# Varying an antibody Fv against a KTSC domain-containing protein

The target is a KTSC domain-containing protein: MPDIQSIERIISIEFSDIVEGTEIVHNKLRIFLKENSFVDIWFSEKIKGRYAYHWDRRNIDDKFYRYDNIPHKKWRSIKTYPHHFHNGSSRKEDTKESDISNDIAGVRRFFSFIKKKIEID

The starting Fv, numbered sequentially along each chain: VH: QVQLVQSGAEVKKPGASVKVSCKASGYTFENYPINWVRQAPGQGLEWMGWISPNSNKPNYAQKVQGRVTMTADTSTSTAYMDLRSLRSDDTAVYYCARETFRNKEWGMDVWGQGTTVTVSS VL: DIVMTQTPLSLSVTPGQPASISCKSSQSLLKGGGDDFLYWYLQKPGQPPQLLIYKASNRASGVPDRFSGSGSGTDFTLKISRVEAEDVGIYYCMQLSVEQDTFGQGTKVEIK

The two are predicted to dock like this:
């Protein structure tokens, strides 16, 4: 599982074309995007492997995009909790743990999605 | 005031190990990477790797891979670099340096005073 | 492996005159946002290194404006418009990547 400083280095270097800057407060990494949206990345200190990726784009398209593995009472029958697209509602997605993970590949996948979304708009 | 204070000079024989400490003060230790850089007598700077204090997870330079252990103790705000199987060409001044990422000014902005390690028969 | 090559390795300058130091990387340091992850450090006699320039052309906090960095891709230059006695020391360029950092060999600047 990558740490916050490793994520910051990777994102700042590999996605420099969309990243404005970064900031760390405690165990949360905020990444400011050049389009004037932001991403919050959080890893739990208490529960190993628990994380959340949150792209807040509400000032642009009135949406946010969140990926996490935080257990939720309404999803607990699913072995792997995928991310939720939130546009006024929550939706359940069935994906394998290895496809959406808290490692470097997962972080790169999330930012590749962001980059593609920004390019289409 | 941001400061890194390193342990004192060491004299070692080939095959021994050395552990250099780097105590941080004046900032939130766990929020910034600590790099280790060495300088052999009359030579240039050589990067050895960095440690994430948040996760205690290191990244090592290829040349020293397998011989070095970098750790961090957030309870004492101290980073450590342990170099094993010492050779005469490990004689150098060893620096710790904090890496800043504020306002995308990425770089090693605060350095320790250096620790001289002499490896001789 | 990225190799950083500095020229010259030594430079004697009359006080008040300009100085120029070249740094060449074996691979492009330019990223998609137009940023070059190239850094300049100064190590004054008896001191640890100190950061001068980040991302090729930006002065670190507290660095006098007589220092300027330029270049992109593989070729970079540090210029000192008027060398002062306090500028003596060894200047290093450094590349920053995900996998590792690499320093140039250093350029020693002395006063004539």
């Amino acid at each position: 599982m990558p740490d916050i400083q490793s994520i910051e280095r990777i994102i700042s270097i590999e996605f420099s074309d969309i990243v404005e800057g970064t900031e760390i407060v405690h165990n949360k990494l905020r990444i400011f995007l050049k389009e004037n949206s932001f991403v919050d990345i959080w890893f739990s200190e208490k529960i190993k492997g628990r994380y959340a990726y949150h792209w807040d784009r509400r000032n642009i398209d009135d949406k946010f995009y969140r990926y996490d593995n935080i257990p939720h009472k309404k999803w607990r029958s699913i072995k792997t909790y995928p991310h939720h697209f939130h546009n006024g509602s929550s939706r359940k997605e069935d994906t394998k743990e290895s496809d959406i993970s808290n490692d470097i590949a997962g972080v790169r996948r999330f930012f590749s999605f962001i980059k593609k979304k920004i390019e289409i708009d | 005031q941001v400061q890194l204070v390193q342990s004192g000079a060491e004299v070692k024989k080939p095959g021994a190990s050395v552990k250099v400490s780097c105590k941080a003060s004046g900032y939130t230790f766990e929020n910034y990477p600590i790099n280790w850089v060495r300088q052999a007598p009359g030579q240039g700077l050589e990067w050895m790797g960095w440690i994430s204090p948040n996760s205690n997870k290191p990244n090592y330079a290829q040349k020293v891979q397998g011989r070095v252990t970098m750790t961090a103790d957030t309870s004492t705000s101290t980073a450590y670099m342990d170099l094993r199987s010492l050779r005469s060409d490990d004689t150098a001044v060893y620096y710790c340096a904090r890496e800043t990422f504020r306002n995308k000014e990425w770089g090693m902005d605060v350095w320790g005073q250096g620790t001289t390690v002499t490896v001789s028969s | 492996d990225i190799v950083m090559t500095q020229t010259p390795l030594s430079l004697s300058v009359t006080p008040g005159q300009p100085a120029s130091i070249s740094c060449k990387s074996s691979q492009s340091l330019l990223k998609g946002g137009g940023d070059d992850f190239l850094y300049w450090y100064l190590q004054k006699p008896g001191q640890p290194p100190q950061l001068l320039i980040y991302k090729a052309s930006n002065r670190a906090s507290g660095v006098p404006d007589r220092f300027s960095g330029s270049g992109s891709g593989t070729d970079f230059t540090l210029k000192i418009s008027r060398v002062e006695a306090e500028d003596v020391g060894i200047y290093y360029c450094m590349q920053l990547s995900v996998e590792q950092d690499t320093f140039g060999q250093g350029t020693k600047v002395e006063i004539k």

Every structure and binding outcome here is a computed prediction, not a measurement.

## The light-chain loops and heavy CDR3

Does arginine in place of light Ser97 favour binding or disfavour it?

Prediction: it disfavours it. This CDR3 serine hydrogen-bonds through its backbone to target Arg9. The candidate cannot be placed reliably on the target, so crowding or repulsion between the arginines is only a guess. The starting design remains the incumbent.

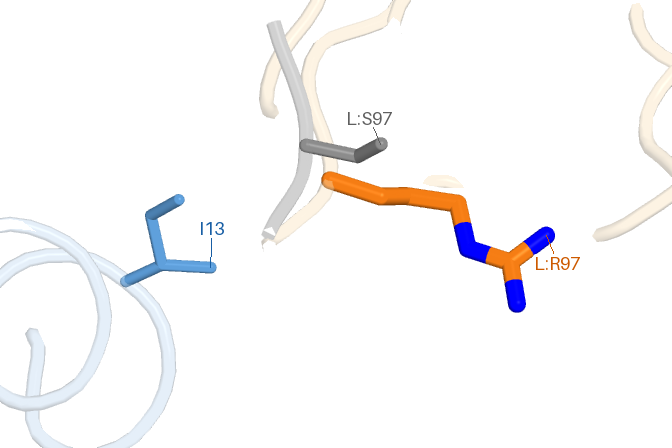
Arginine (orange) in place of light Ser97 (gray), with target Ile13 (blue). Throughout, dashed lines are the polar contacts of just the one model drawn; a bond that most other predictions lack is treated as absent in the text.

In what direction, if any, does valine in place of heavy Trp106 move binding?

Prediction: it stays about where it is. The tryptophan, in CDR3, rests against target Ser12, while the smaller valine finds no lasting partner. That contact apparently adds little in this setting, and the incumbent stays.

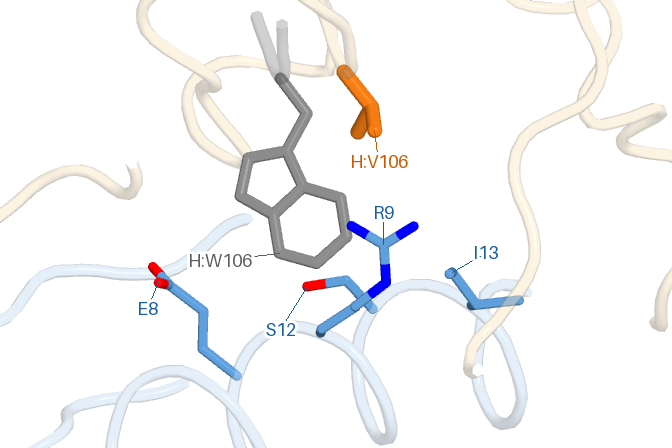
Valine in place of heavy Trp106, with target Glu8, Arg9, Ser12 and Ile13.

Is serine in place of light Gly32 affinity-enhancing, affinity-reducing or affinity-neutral?

Prediction: affinity-neutral. The CDR1 glycine only grazes target Ser16 and Asp17, whereas serine hydrogen-bonds to target Lys115. A bond to a flexible lysine may do little more than replace bonds to water. The change is not kept.

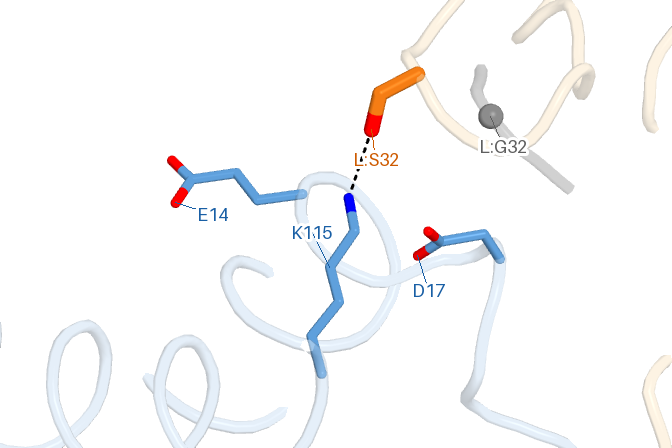
Serine in place of light Gly32, with target Glu14, Asp17 and Lys115.

How does a candidate with alanine in place of light Ser97 rank against the incumbent?

Prediction: far below it. Alanine could in principle make serine's backbone bond to target Arg9, yet no dependable bound structure emerges. Perhaps a small polar side chain helps shape this loop, a job that neither alanine nor the long arginine can do.

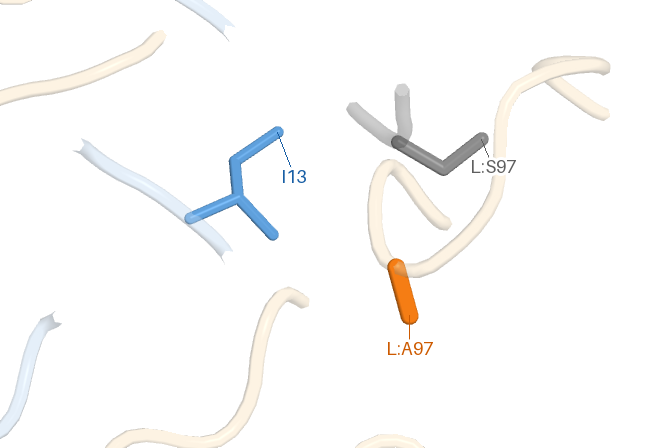
Alanine in place of light Ser97, with target Ile13.

Does tryptophan in place of light Phe37 make a better, worse or equivalent binder?

Prediction: a much worse binder. The CDR1 phenylalanine lies against target Ile13 and Ser16, and its nonpolar ring suits the isoleucine. Tryptophan's double ring may be too large here, though the candidate's position on the target is too uncertain to show a clash.

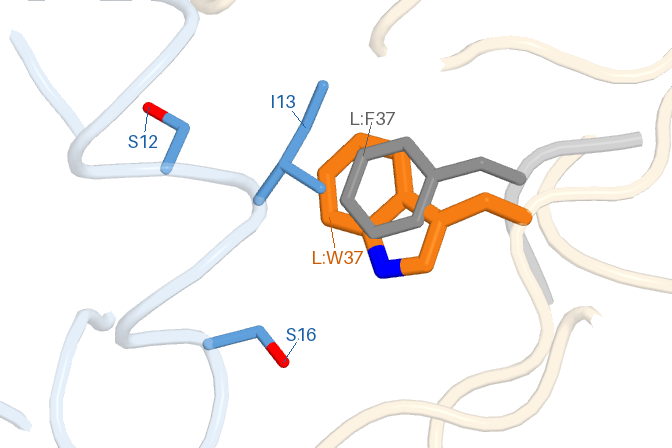
Tryptophan in place of light Phe37, with target Ser12, Ile13 and Ser16.

## The heavy chain around target Gln5 and Arg9

Is binding favoured or disfavoured by serine in place of heavy Tyr32?

Prediction: neither, it seems. Both residues merely brush target Gln5 from CDR1, so removing the ring probably takes little from the interface. The starting design is still the incumbent.

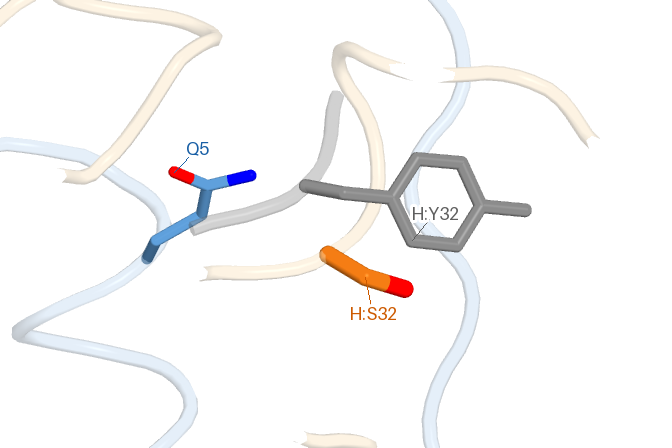
Serine in place of heavy Tyr32, with target Gln5.

Which way, if any, does leucine in place of heavy Glu99 move binding?

Prediction: sharply upward. The CDR3 glutamate forms a salt bridge with target Arg9, which leucine hardly reaches. Elsewhere, heavy Arg102 gains packing against target Ile24 and heavy Trp106 against target Val19, while light Leu96 loses its contact with target Ile13.

A salt bridge does not always repay the cost of stripping water from its charges. Leucine may avoid that cost, or let the loop settle more favourably. This candidate becomes the incumbent.

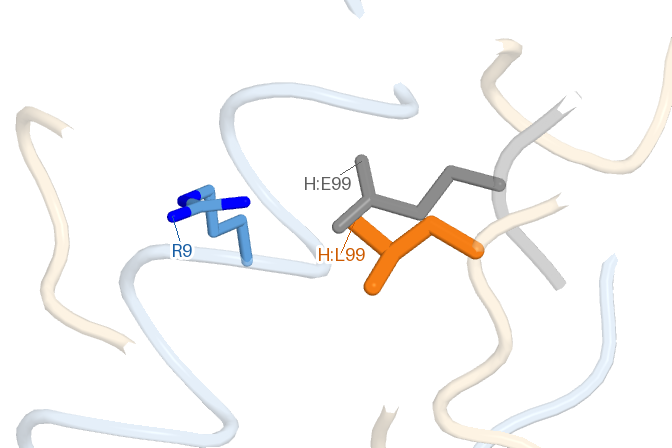
Leucine in place of heavy Glu99, with target Arg9.

Does asparagine in place of heavy Pro53 enhance affinity, reduce it or leave it alone?

Prediction: it is affinity-neutral. Proline, in CDR2, skims target Gln5. Asparagine makes a backbone hydrogen bond to that glutamine, heavy Asn31 gains one too, and heavy Asn54 moves against it. The added contacts do not explain the flat result, and the incumbent is unchanged.

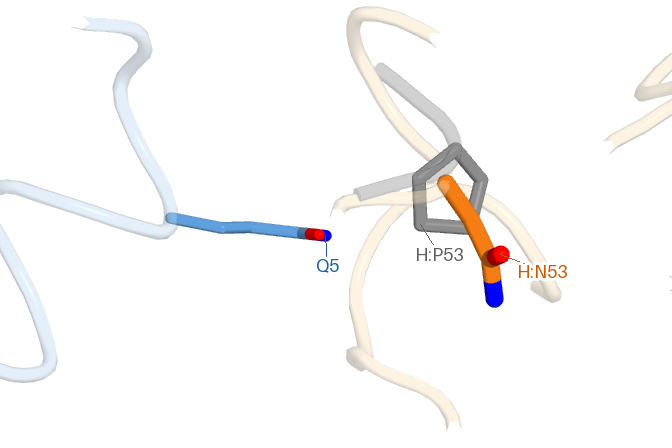
Asparagine in place of heavy Pro53, with target Gln5.

## The heavy and light CDR3 loops

Where does proline in place of heavy Asn103 rank against the incumbent?

Prediction: above it. Asparagine has no consistent contact, but proline nestles against target Glu20, Gly21 and Phe32, all in strands. Heavy Trp106 gains a hydrogen bond to the backbone of target Glu20 and packing against Gly21. Heavy Arg102 trades its salt bridge with target Glu8 for one with Glu23 and leaves Ile24, while heavy Phe101 leaves target Ile13.

Proline's rigid, nonpolar ring plausibly suits the glycine and phenylalanine surface while steadying the loop. The change joins heavy Leu99 in the new incumbent.

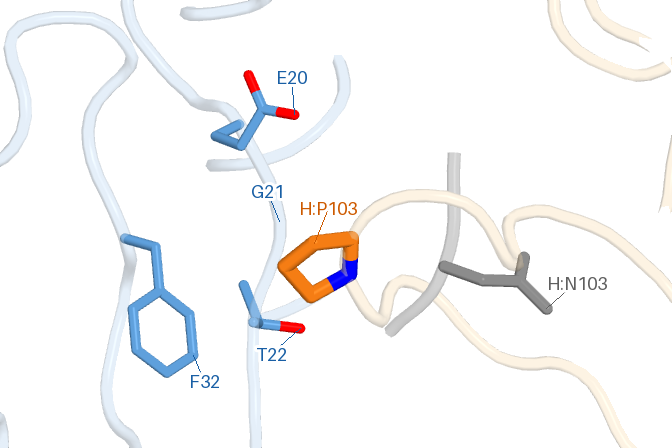
Proline in place of heavy Asn103, with target Glu20, Gly21, Thr22 and Phe32.

With aspartate in place of light Ser97, is the binder better, worse or equivalent?

Prediction: equivalent. Aspartate retains the backbone hydrogen bond to target Arg9. Set beside arginine and alanine, this suggests a preference for short polar side chains, although those candidates come from an earlier incumbent. Serine stays.

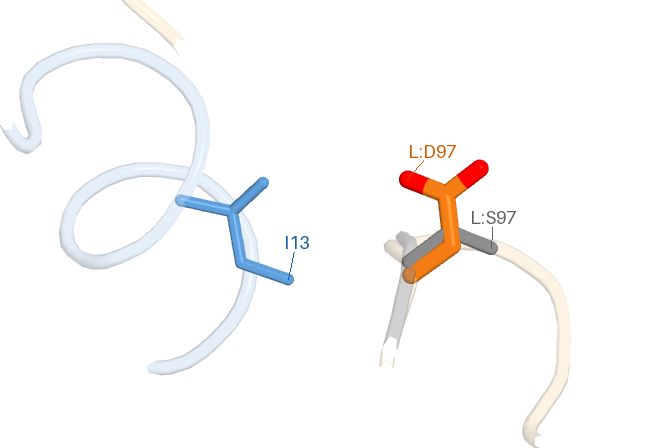
Aspartate in place of light Ser97, with target Ile13.

## The loops facing the target's N-terminal region

Does threonine in place of heavy Pro53 favour or disfavour binding?

Prediction: it favours it. Where proline makes only glancing contact, threonine hydrogen-bonds to target Gln5 through both backbone and side chain. Heavy Asn54 also settles against that glutamine, and heavy Asn31 gains a bond to the backbone of target His26.

Asparagine at position 53 supplies the backbone bond without a predicted gain, so threonine's hydroxyl or branched shape may make the difference, though the two candidates have different parents. This one becomes the incumbent.

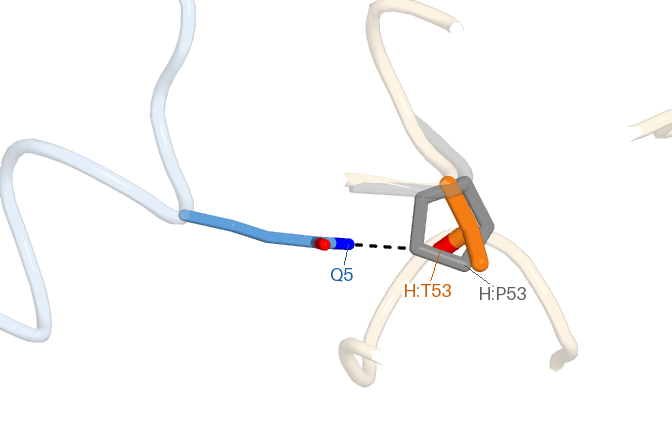
Threonine in place of heavy Pro53, with target Gln5.

In what direction, if any, does threonine in place of light Gln100 shift binding?

Prediction: it stays put. Either CDR3 residue only just reaches target Arg9, which suggests a peripheral position. Heavy Arg102 loses its packing against target Glu23 at no evident cost. The change is left behind.

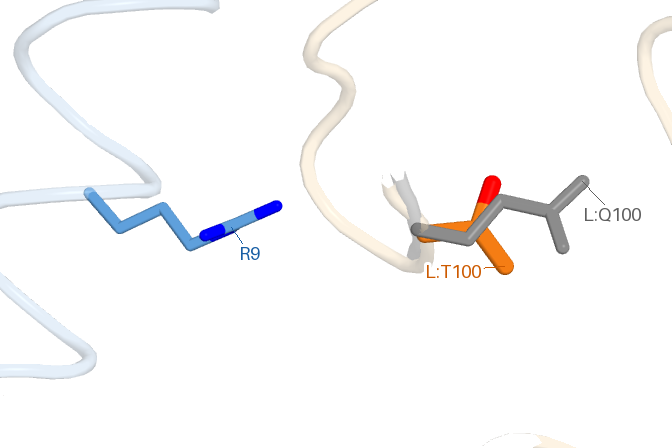
Threonine in place of light Gln100, with target Arg9.

Is serine in place of heavy Asn31 enhancing, reducing or neutral for affinity?

Prediction: neutral. The CDR1 asparagine leans on target Ile24 and hydrogen-bonds to the backbones of target Ile24 and His26. Serine preserves the Ile24 interactions, so the His26 bond looks dispensable. The incumbent keeps asparagine.

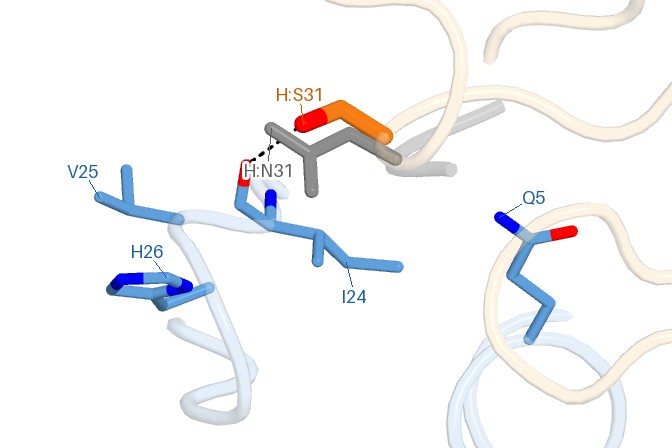
Serine in place of heavy Asn31, with target Gln5, Ile24, Val25 and His26.

How should asparagine in place of heavy Ser52 be ranked against the incumbent?

Prediction: below it. The CDR2 serine hydrogen-bonds to target Asp3 and Gln5. Asparagine presses against both but bonds only to Asp3. Heavy Trp50 also loses its packing against target Ser6, as does heavy Asn54 against target Gln5. The larger side chain probably disturbs a closely fitted polar network.

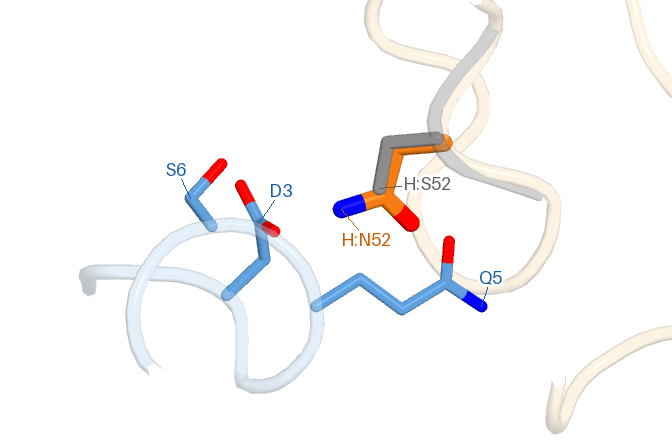
Asparagine in place of heavy Ser52, with target Asp3, Gln5 and Ser6.

Does phenylalanine in place of light Asp101 give a better, worse or equivalent binder?

Prediction: a worse binder. The CDR3 aspartate forms a salt bridge with target Arg9, and phenylalanine offers no stable contact in return. Target Gln5 also loses its packing with heavy Trp50 and its hydrogen bond with heavy Ser52. With heavy Glu99 already gone, the arginine may depend on this remaining acidic partner.

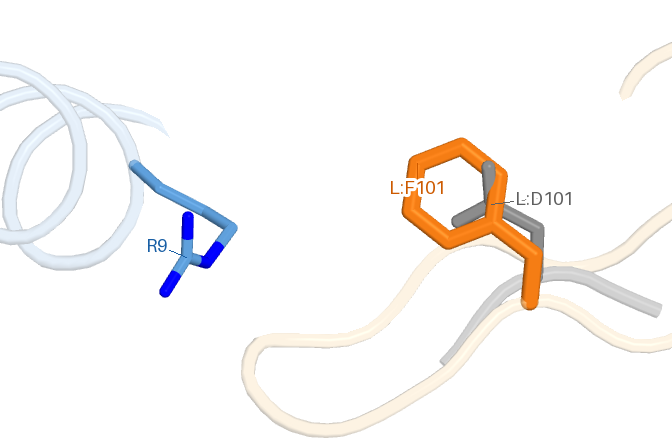
Phenylalanine in place of light Asp101, with target Arg9.

## The whole interface

The best design carries threonine in place of heavy Pro53, leucine in place of heavy Glu99 and proline in place of heavy Asn103. It is predicted to bind far better than the start.

Its sequence: VH: QVQLVQSGAEVKKPGASVKVSCKASGYTFENYPINWVRQAPGQGLEWMGWISTNSNKPNYAQKVQGRVTMTADTSTSTAYMDLRSLRSDDTAVYYCARLTFRPKEWGMDVWGQGTTVTVSS VL: DIVMTQTPLSLSVTPGQPASISCKSSQSLLKGGGDDFLYWYLQKPGQPPQLLIYKASNRASGVPDRFSGSGSGTDFTLKISRVEAEDVGIYYCMQLSVEQDTFGQGTKVEIK

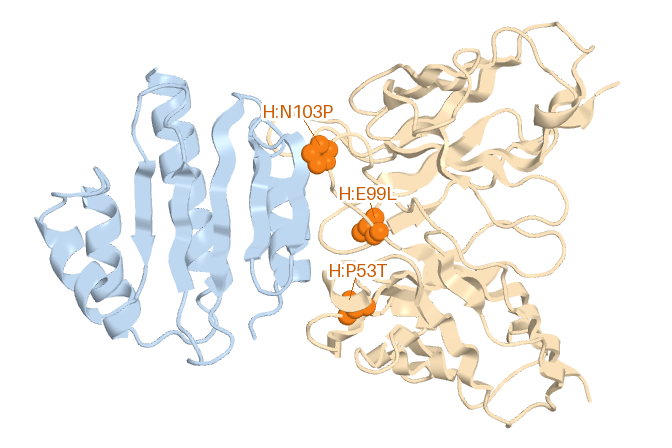
The final complex, with the target pale blue, the binder pale orange and the side chains that differ from the start as orange spheres.

Around target Asp3 and Gln5, the predictions favour small hydroxyl-bearing side chains at heavy Ser52 and Thr53, with heavy Trp50 packed alongside. At target Arg9, they favour an acid at light 101 and a short polar residue at light 97, but leucine over glutamate at heavy 99. Target Ile13 is met by nonpolar side chains from light Phe37, Leu96 and Val98. On the target's strands, heavy Pro103 is preferred to asparagine, with heavy Phe101, Arg102 and Trp106 making the neighbouring contacts.

The predictions count against tryptophan at light 37, asparagine at heavy 52, alanine or arginine at light 97, and phenylalanine at light 101. They also show little reward for an extra hydrogen bond at light 32 or heavy 31, which suggests that fit and position matter more here than simply adding contacts.